# Nanobody mutations against a Devosia TIGR02301 family protein

Target, a TIGR02301 family protein from unclassified Devosia: MAALAVFGFATPVLAIDPPYQRQMERLSEVMGSLYYLAPLCKIGSEDWRLQMSELIELDEPDDDRRQRLAGAFNNGVTAYSRTHKQCTASSREAHSRLTVEAERIARDIHTRYAE

Starting nanobody (VHH), numbered sequentially along the chain: QVQLVESGGGLVQAGGSLRLSCAASGSISRVLEAGWYRQAPGKQRELVAAIINNGITRYADSVKGRFTLSRDNAKNTVYLQMNSLKPEDTAVYYCNVLDRREYWGQGTQVTVSS

Folding the sequences together gives this model.
Amino acid sequence: MAALAVFGFATPVLAIDPPYQRQMERLSEVMGSLYYLAPLCKIGSEDWRLQMSELIELDEPDDDRRQRLAGAFNNGVTAYSRTHKQCTASSREAHSRLTVEAERIARDIHTRYAE
Amino acid sequence: QVQLVESGGGLVQAGGSLRLSCAASGSISRVLEAGWYRQAPGKQRELVAAIINNGITRYADSVKGRFTLSRDNAKNTVYLQMNSLKPEDTAVYYCNVLDRREYWGQGTQVTVSS
Repeated sequence: MAALAVFGFATPVLAIDPPYQRQMERLSEVMGSLYYLAPLCKIGSEDWRLQMSELIELDEPDDDRRQRLAGAFNNGVTAYSRTHKQCTASSREAHSRLTVEAERIARDIHTRYAE
Repeated sequence: QVQLVESGGGLVQAGGSLRLSCAASGSISRVLEAGWYRQAPGKQRELVAAIINNGITRYADSVKGRFTLSRDNAKNTVYLQMNSLKPEDTAVYYCNVLDRREYWGQGTQVTVSS
């Protein structure tokens, strides 16, 4: 008679995004656009690549979430690099709007989810 | 911890070429940004060229058309091909890799004589 060893089933744990994941992805996208536009127009002192790196470090995402945040950043760069080859009034306006959006998203995440 | 080792600097006459290499101790295929900065005496460190992980590159205006950044992910190495060198390109060139943290090489001197 064969004895059946009962191993506990490790149920696969599906990673659940934090409630702010979509806002973080948009923030990352905006930072990517600013990474491109700021030096194009020689605007500001912010180093958006370092801001993005700090965001990832503080969020401490798993690999899947990190890749989605990095992907959003890359999409933000791509969104402006295709059509903004030189700094124009449109480029400066976009930089201004995106800066305001980044500040709003960061504040909103902090207000809703900071302890 | 990522270590960066630069090579390929030296003395070259104006109009000449150099190829800088930066070997990383770990994978660079998924870092946020990799590239080169330079610092001339009495000046602040400035971007020369950078590549993000999807392959989009940025160049300083002063080097566009003369310098070419490339990446070999299999060798974890970033290259800077510098053509048509000018005396104003004289600087210490630093490799930079950005992931969760920023990593710098020790720098390699490039001197362009007239």

All structures and binding outcomes described here were predicted by computation, and none came from an experiment.

Round 1. Introducing isoleucine in place of Leu98 into the binder greatly lowered its predicted affinity for the target. In the starting design, this CDR3 leucine lay against target residues Arg49, Leu50 and Ser53. With isoleucine, the binder could not be placed reliably on the target. The two side chains are the same size, but isoleucine branches next to the backbone, which may have fitted this helical surface poorly. The starting design remained the parent sequence.

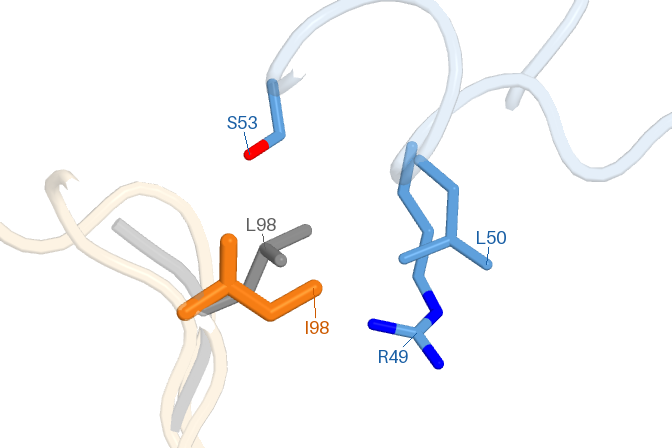
Isoleucine (orange) in place of binder Leu98 (gray), overlaid on the parent pose, with target Arg49, Leu50 and Ser53 in blue. In every panel, a dashed line is a polar contact in that particular model; the text follows the consensus of the predictions, so the two can differ.

Round 2. With glutamine in place of Asn53, the binder was predicted to bind the target much more strongly. Both residues formed a hydrogen bond from CDR2 to target Asn74, and elsewhere binder Arg30 gained a hydrogen bond to target Gln67. Glutamine carries the same amide one methylene farther out, so it may have kept its partner while letting neighbouring CDR1 settle more favorably. This variant became the parent sequence.

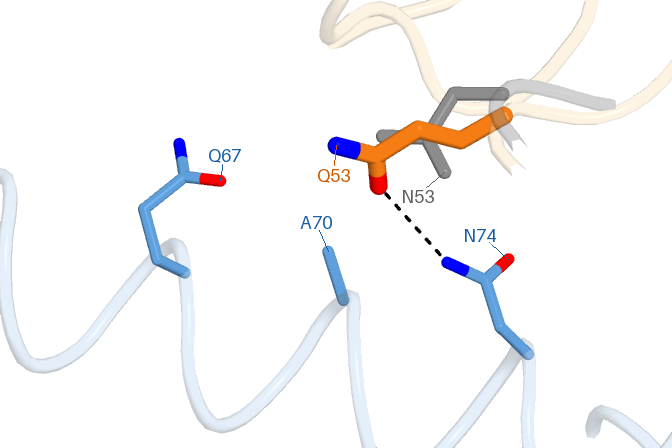
Glutamine in place of binder Asn53, with target Gln67, Ala70 and Asn74.

Round 3. Predicted affinity with methionine in place of Ala50 was severely compromised. The small CDR2 alanine had only grazed target Tyr35, and the variant had no dependable binding pose. A long side chain here may have crowded that tyrosine, which was already surrounded by binder Glu33, Ile52 and Arg58. Alanine was kept.

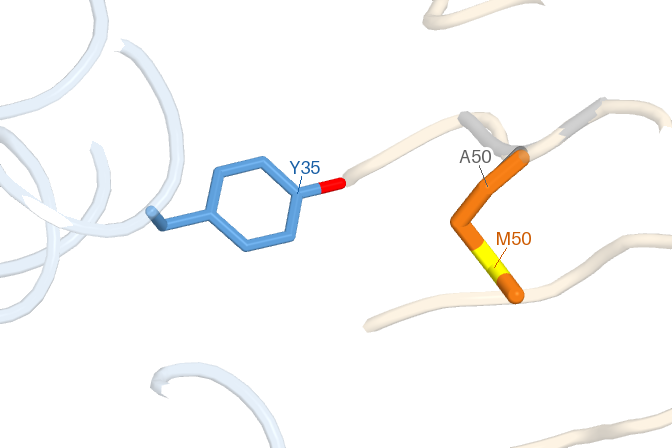
Methionine in place of binder Ala50, overlaid on the parent pose, with target Tyr35.

Round 4. Introducing isoleucine in place of Leu98, this time into the binder carrying Gln53, sharply lowered its computed affinity. In this parent sequence the leucine rested on target Arg49 and Ser53, and isoleucine again left the pose uncertain. The change in CDR2 thus did not make up for what appeared to be a local problem of shape in CDR3, and the mutation was dropped.

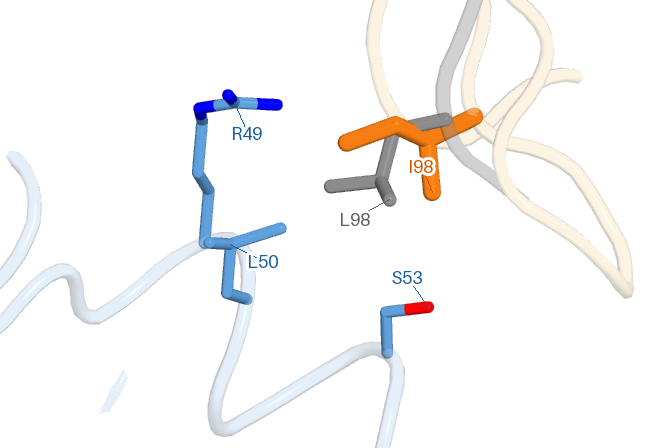
Isoleucine in place of Leu98 in the Gln53 binder, overlaid on the parent pose, with target Arg49, Leu50 and Ser53.

Round 5. With tryptophan in place of Arg100, the binder was expected to bind far less strongly. This CDR3 arginine had made a backbone hydrogen bond to target Ser53 and leaned on target Ile56. No convincing complex emerged for the variant. A backbone bond can in principle survive a change of side chain, but the rigid indole may have disturbed the loop that presented it. The parent sequence was unchanged.

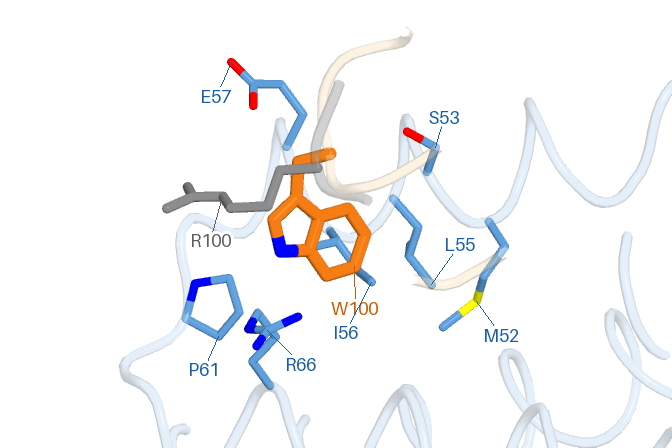
Tryptophan in place of binder Arg100, overlaid on the parent pose, with target residues including Ser53, Ile56, Glu57 and Arg66.

Round 6. Modelled affinity with leucine in place of Arg100 was badly compromised. Leucine might have seemed a natural partner for target Ile56, yet the variant could not be positioned with confidence and was discarded. Together with round 5, this suggested that bulky hydrophobic groups suited the position poorly, perhaps because the target's isoleucine sat among polar residues such as Ser53 and Glu57.

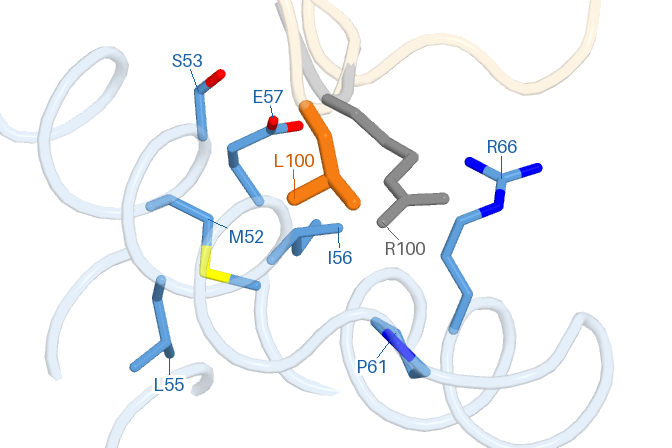
Leucine in place of binder Arg100, overlaid on the parent pose, with target residues including Ser53, Ile56, Glu57 and Pro61.

Round 7. Introducing serine in place of Glu33 greatly reduced the binder's predicted affinity. The CDR1 glutamate had formed a salt bridge with target Arg49 while both hydrogen bonding to and lying against target Tyr35. The serine variant gave no trustworthy pose. Being short and uncharged, serine probably could neither span these two target residues nor balance the arginine's charge. Glutamate stayed.

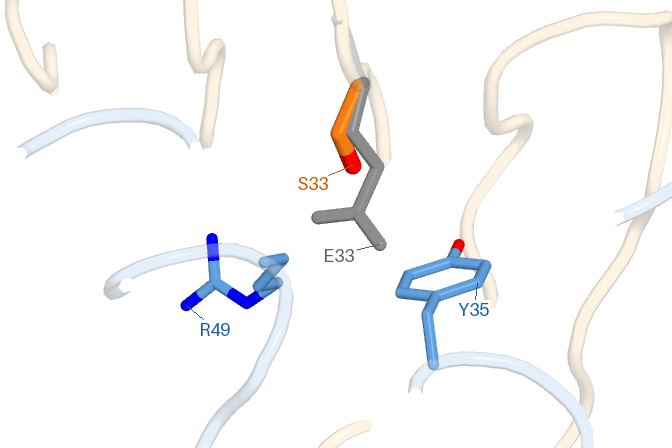
Serine in place of binder Glu33, overlaid on the parent pose, with target Tyr35 and Arg49.

Round 8. Given tryptophan in place of Glu33, the binder was predicted to bind much less strongly. Tryptophan still touched target Tyr35 and Arg49, but without the hydrogen bond or salt bridge, and the pose shifted. Binder Leu32 gained a backbone hydrogen bond to target Asn74 but left target Met52 and Ser53. Binder Tyr37 picked up packing and a hydrogen bond with target Asp47, while binder Arg30 lost a salt bridge with target Asp63. Aromatic packing apparently could not replace the carboxylate's polar bonds, and the mutation was not kept.

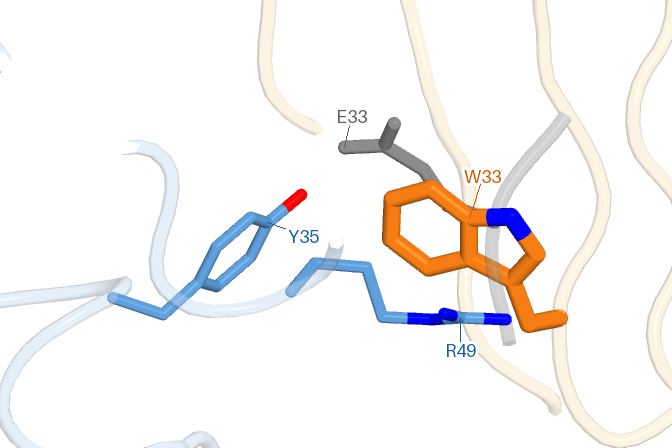
Tryptophan in place of binder Glu33, with target Tyr35 and Arg49.

Round 9. Computed affinity with lysine in place of Leu98 was heavily compromised. Where leucine had packed against target Arg49 and Ser53, no reliable contacts could be assigned to lysine. Exchanging a compact hydrophobic group for a flexible, positive one beside the target's arginine plausibly cost packing and added repulsion. The parent sequence kept its leucine.

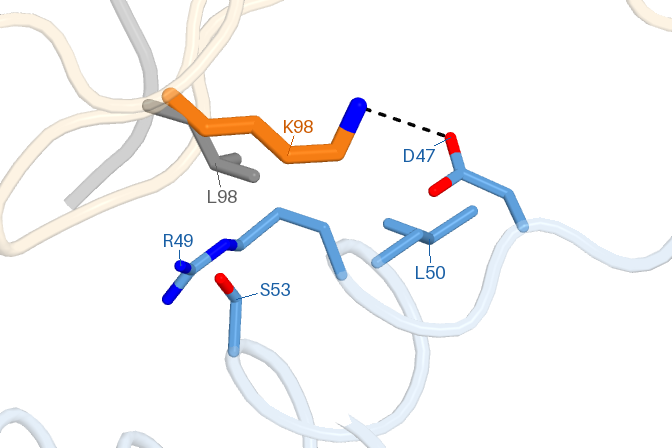
Lysine in place of binder Leu98, with target Asp47, Arg49, Leu50 and Ser53.

Round 10. Introducing histidine in place of Asn96 steeply lowered the binder's modelled affinity. This CDR3 asparagine had hydrogen bonded to target Arg49, and the variant's placement on the target was unresolved. Histidine can also accept a hydrogen bond, but its larger ring may not have fitted among the binder side chains gathered around that arginine. The mutation was set aside.

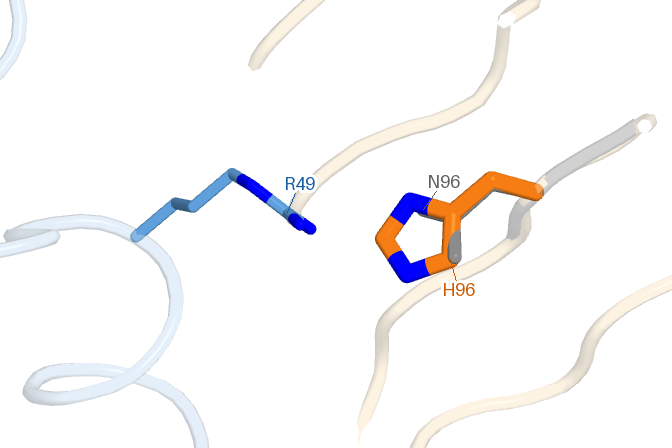
Histidine in place of binder Asn96, overlaid on the parent pose, with target Arg49.

Round 11. With proline in place of Asp99, the binder was expected to bind far more weakly. The CDR3 aspartate had supplied a salt bridge to target Arg66 and a backbone hydrogen bond to target Ser53, whereas the variant had no well-defined pose. Proline removes both the charge and the backbone NH, and it restricts the loop's shape. Any of these could have contributed, and aspartate was retained.

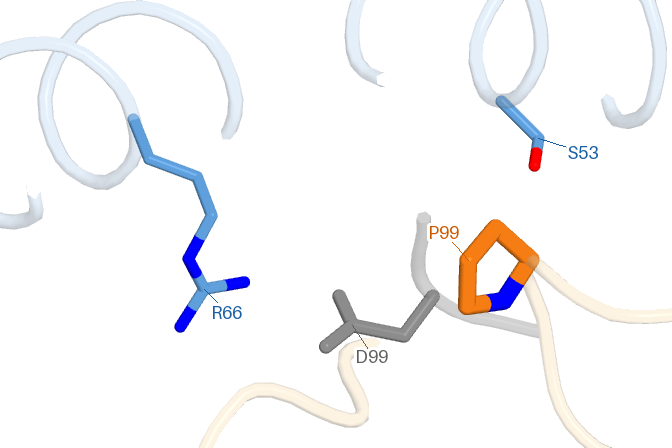
Proline in place of binder Asp99, overlaid on the parent pose, with target Ser53 and Arg66.

Round 12. Predicted affinity with tyrosine in place of Ile56 was improved. The CDR2 isoleucine had contacted target Val77 and Thr78. Tyrosine kept the first of these, gave up the second, and also reached target Tyr35, Tyr36 and Ser81. Its broad ring probably helped by covering more surface and joining a partly aromatic patch that spanned two helical stretches of the target. The binder carrying Gln53 and Tyr56 became the parent sequence.

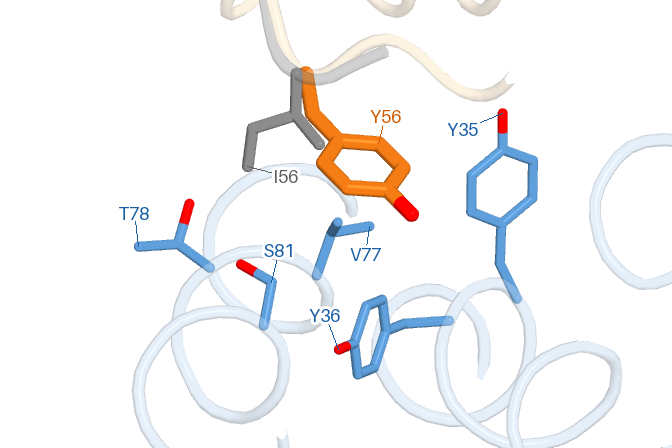
Tyrosine in place of binder Ile56, with target Tyr35, Tyr36, Val77, Thr78 and Ser81.

Round 13. Introducing tryptophan in place of Arg101 greatly lowered the binder's computed affinity. This CDR3 arginine had only brushed target Ser53 and Glu57, yet the variant could not be placed with any certainty. Such light contacts did not explain the size of the loss, although a change in loop shape or in longer-range attraction to the target's glutamate was possible. Arginine stayed.

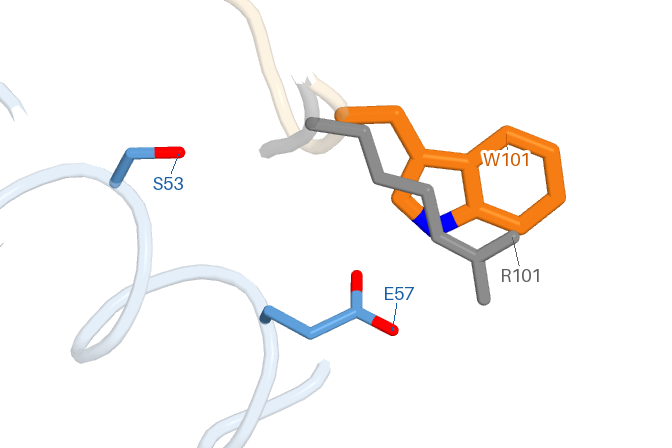
Tryptophan in place of binder Arg101, overlaid on the parent pose, with target Ser53 and Glu57.

Round 14. Given tyrosine in place of Glu102, the binder was predicted to hold the target much less strongly. The salt bridge from this CDR3 position to target Arg49 disappeared, and tyrosine lay against target Ser53 in a shifted pose. Binder Ala50 now touched target Arg49, and binder Arg58 gained contact with target Pro39 and a hydrogen bond to the backbone of target Tyr35. However, binder Arg30 lost its packing against target Gln67, as did binder Leu32 against target Met52 and Ser53. The salt bridge seemed to help hold the interface in register, and glutamate was kept.

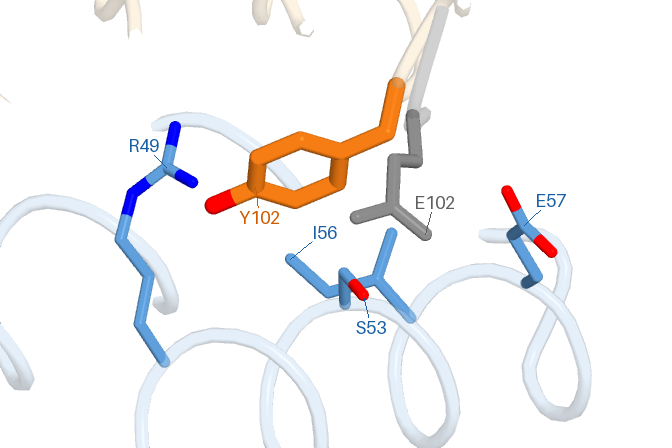
Tyrosine in place of binder Glu102, with the parent overlaid on the variant's pose beside target Arg49, Ser53, Ile56 and Glu57.

Round 15. Modelled affinity with tryptophan in place of Leu98 was severely compromised. Leucine had sat against target Arg49, Leu50 and Ser53. The variant adopted a different pose, in which tryptophan met target Arg49, Met52, Ile56, Ala70 and Phe73 and hydrogen bonded to target Asn74. The indole likely found these extra partners only at the expense of the original arrangement, so more contact at one residue did not mean a better interface. The parent sequence stood.

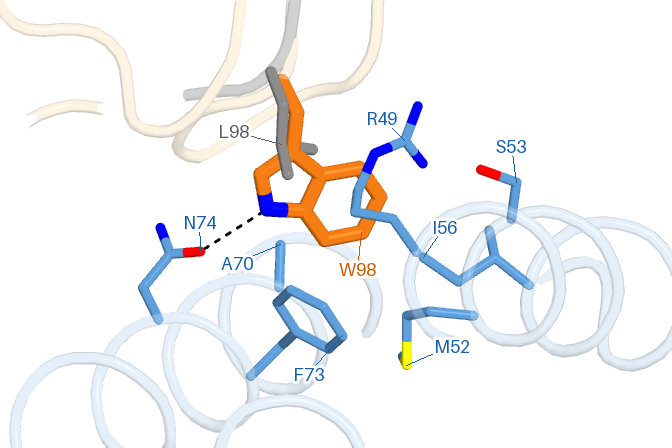
Tryptophan in place of binder Leu98, with the parent overlaid on the variant's pose beside target residues including Arg49, Met52, Phe73 and Asn74.

Round 16. Introducing phenylalanine in place of Leu98 sharply reduced the binder's predicted affinity. The ring stayed against target Arg49 and Ser53 but lost target Leu50. Binder Glu33 gained packing against target Arg49, while target Ser53 lost both its contact with binder Leu32 and its backbone hydrogen bond with binder Asp99. The larger, flat side chain may have pushed its neighbours off the helix. Leucine was retained.

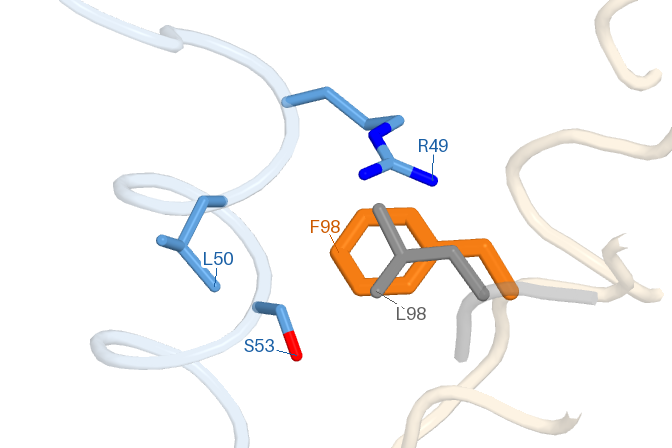
Phenylalanine in place of binder Leu98, with target Arg49, Leu50 and Ser53.

Round 17. With tyrosine in place of Gln53, the binder was expected to bind far less strongly. Glutamine's hydrogen bond to target Asn74 was lost, and the ring rested on target Gln67 and Ala70 instead. Read alongside round 2, this suggested that the position was best served by an amide with enough reach, and that added packing was a poor exchange for it. Glutamine remained.

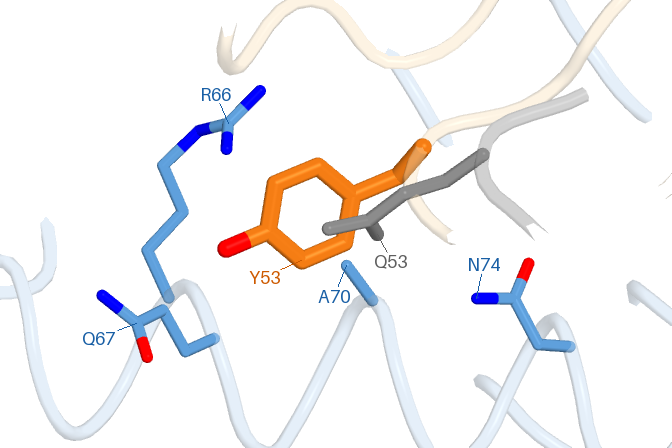
Tyrosine in place of binder Gln53, with target Arg66, Gln67, Ala70 and Asn74.

Round 18. Computed affinity with methionine in place of Leu32 was compromised. The CDR1 leucine had nestled against target Met52, Ser53 and Ile56, whereas methionine touched target Arg49 and Met52. Binder Gln53 also lost its hydrogen bond to target Asn74. Both side chains are hydrophobic, so leucine's branched shape probably filled this patch better than a flexible, unbranched chain. The mutation was not carried forward.

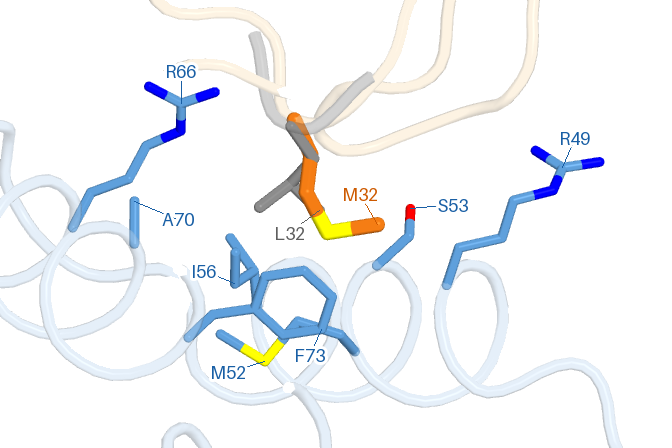
Methionine in place of binder Leu32, with target residues including Arg49, Met52, Ser53 and Ile56.

Round 19. Introducing threonine in place of Arg100 kept the binder's predicted affinity about the same. Threonine preserved the backbone hydrogen bond to target Ser53 and the contact with target Ile56. It gave up the packing against target Glu57 and the hydrogen bond to the backbone of target Pro61 that arginine made in this parent sequence. Arginine's charge and length therefore seemed dispensable: a small polar residue was tolerated where leucine and tryptophan, on an earlier parent, had not been. With no clear gain, arginine stayed.

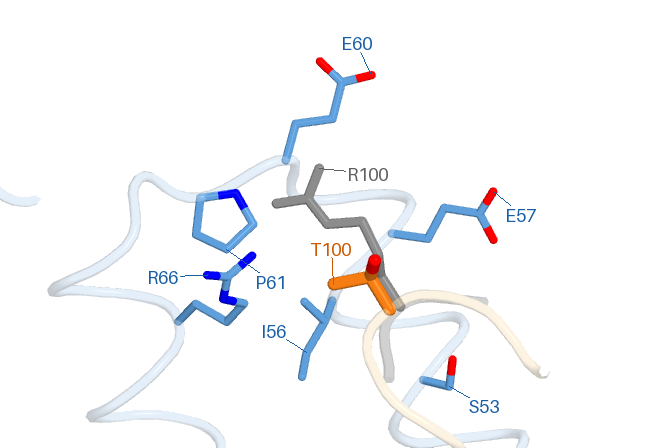
Threonine in place of binder Arg100, with target residues including Ser53, Ile56, Glu57 and Pro61.

The best design overall came from round 12 and carried glutamine in place of Asn53 and tyrosine in place of Ile56. It was predicted to bind far better than the starting nanobody, and its interface was modelled with confidence.

Final sequence: QVQLVESGGGLVQAGGSLRLSCAASGSISRVLEAGWYRQAPGKQRELVAAIIQNGYTRYADSVKGRFTLSRDNAKNTVYLQMNSLKPEDTAVYYCNVLDRREYWGQGTQVTVSS

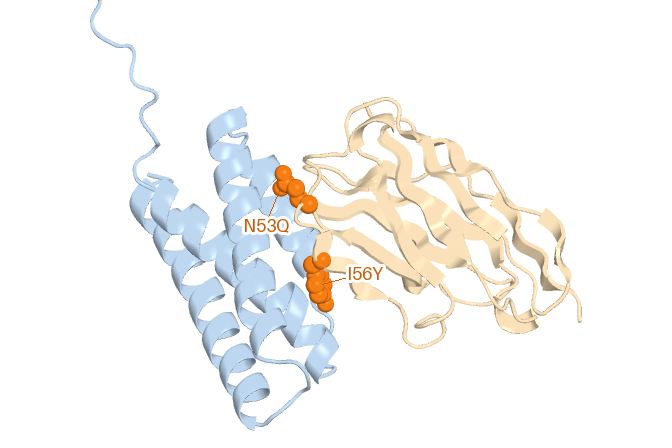
The whole final complex, with the target in pale blue, the binder in pale orange, and binder Gln53 and Tyr56 as orange spheres.

Overall, the predictions favored a binder that met target Arg49 with acidic and hydrogen-bonding side chains. Binder Glu33 and Glu102 supplied the salt bridges, supported by Asn96 and the framework residue Tyr37, while binder Asp99 paired with target Arg66. Beside this polar network, the target's helical surface from Arg49 to Ile56 was best matched by leucines at binder positions 32 and 98, where shape appeared to matter as well as hydrophobicity. Binder positions 99 and 100 added backbone hydrogen bonds to target Ser53, with either arginine or threonine serving at 100.

The predicted gains both lay in the binder's CDR2: a longer amide at position 53 to meet target Asn74, and a tyrosine at position 56 to cover target Tyr35, Tyr36, Val77 and Ser81. Within the binder, the predictions argued against removing the acids at 33, 99 or 102, or exchanging either leucine, even for a similar residue. They also disfavored added bulk at 50 or 96, an aromatic ring at 53, and large hydrophobic side chains at 100 or 101.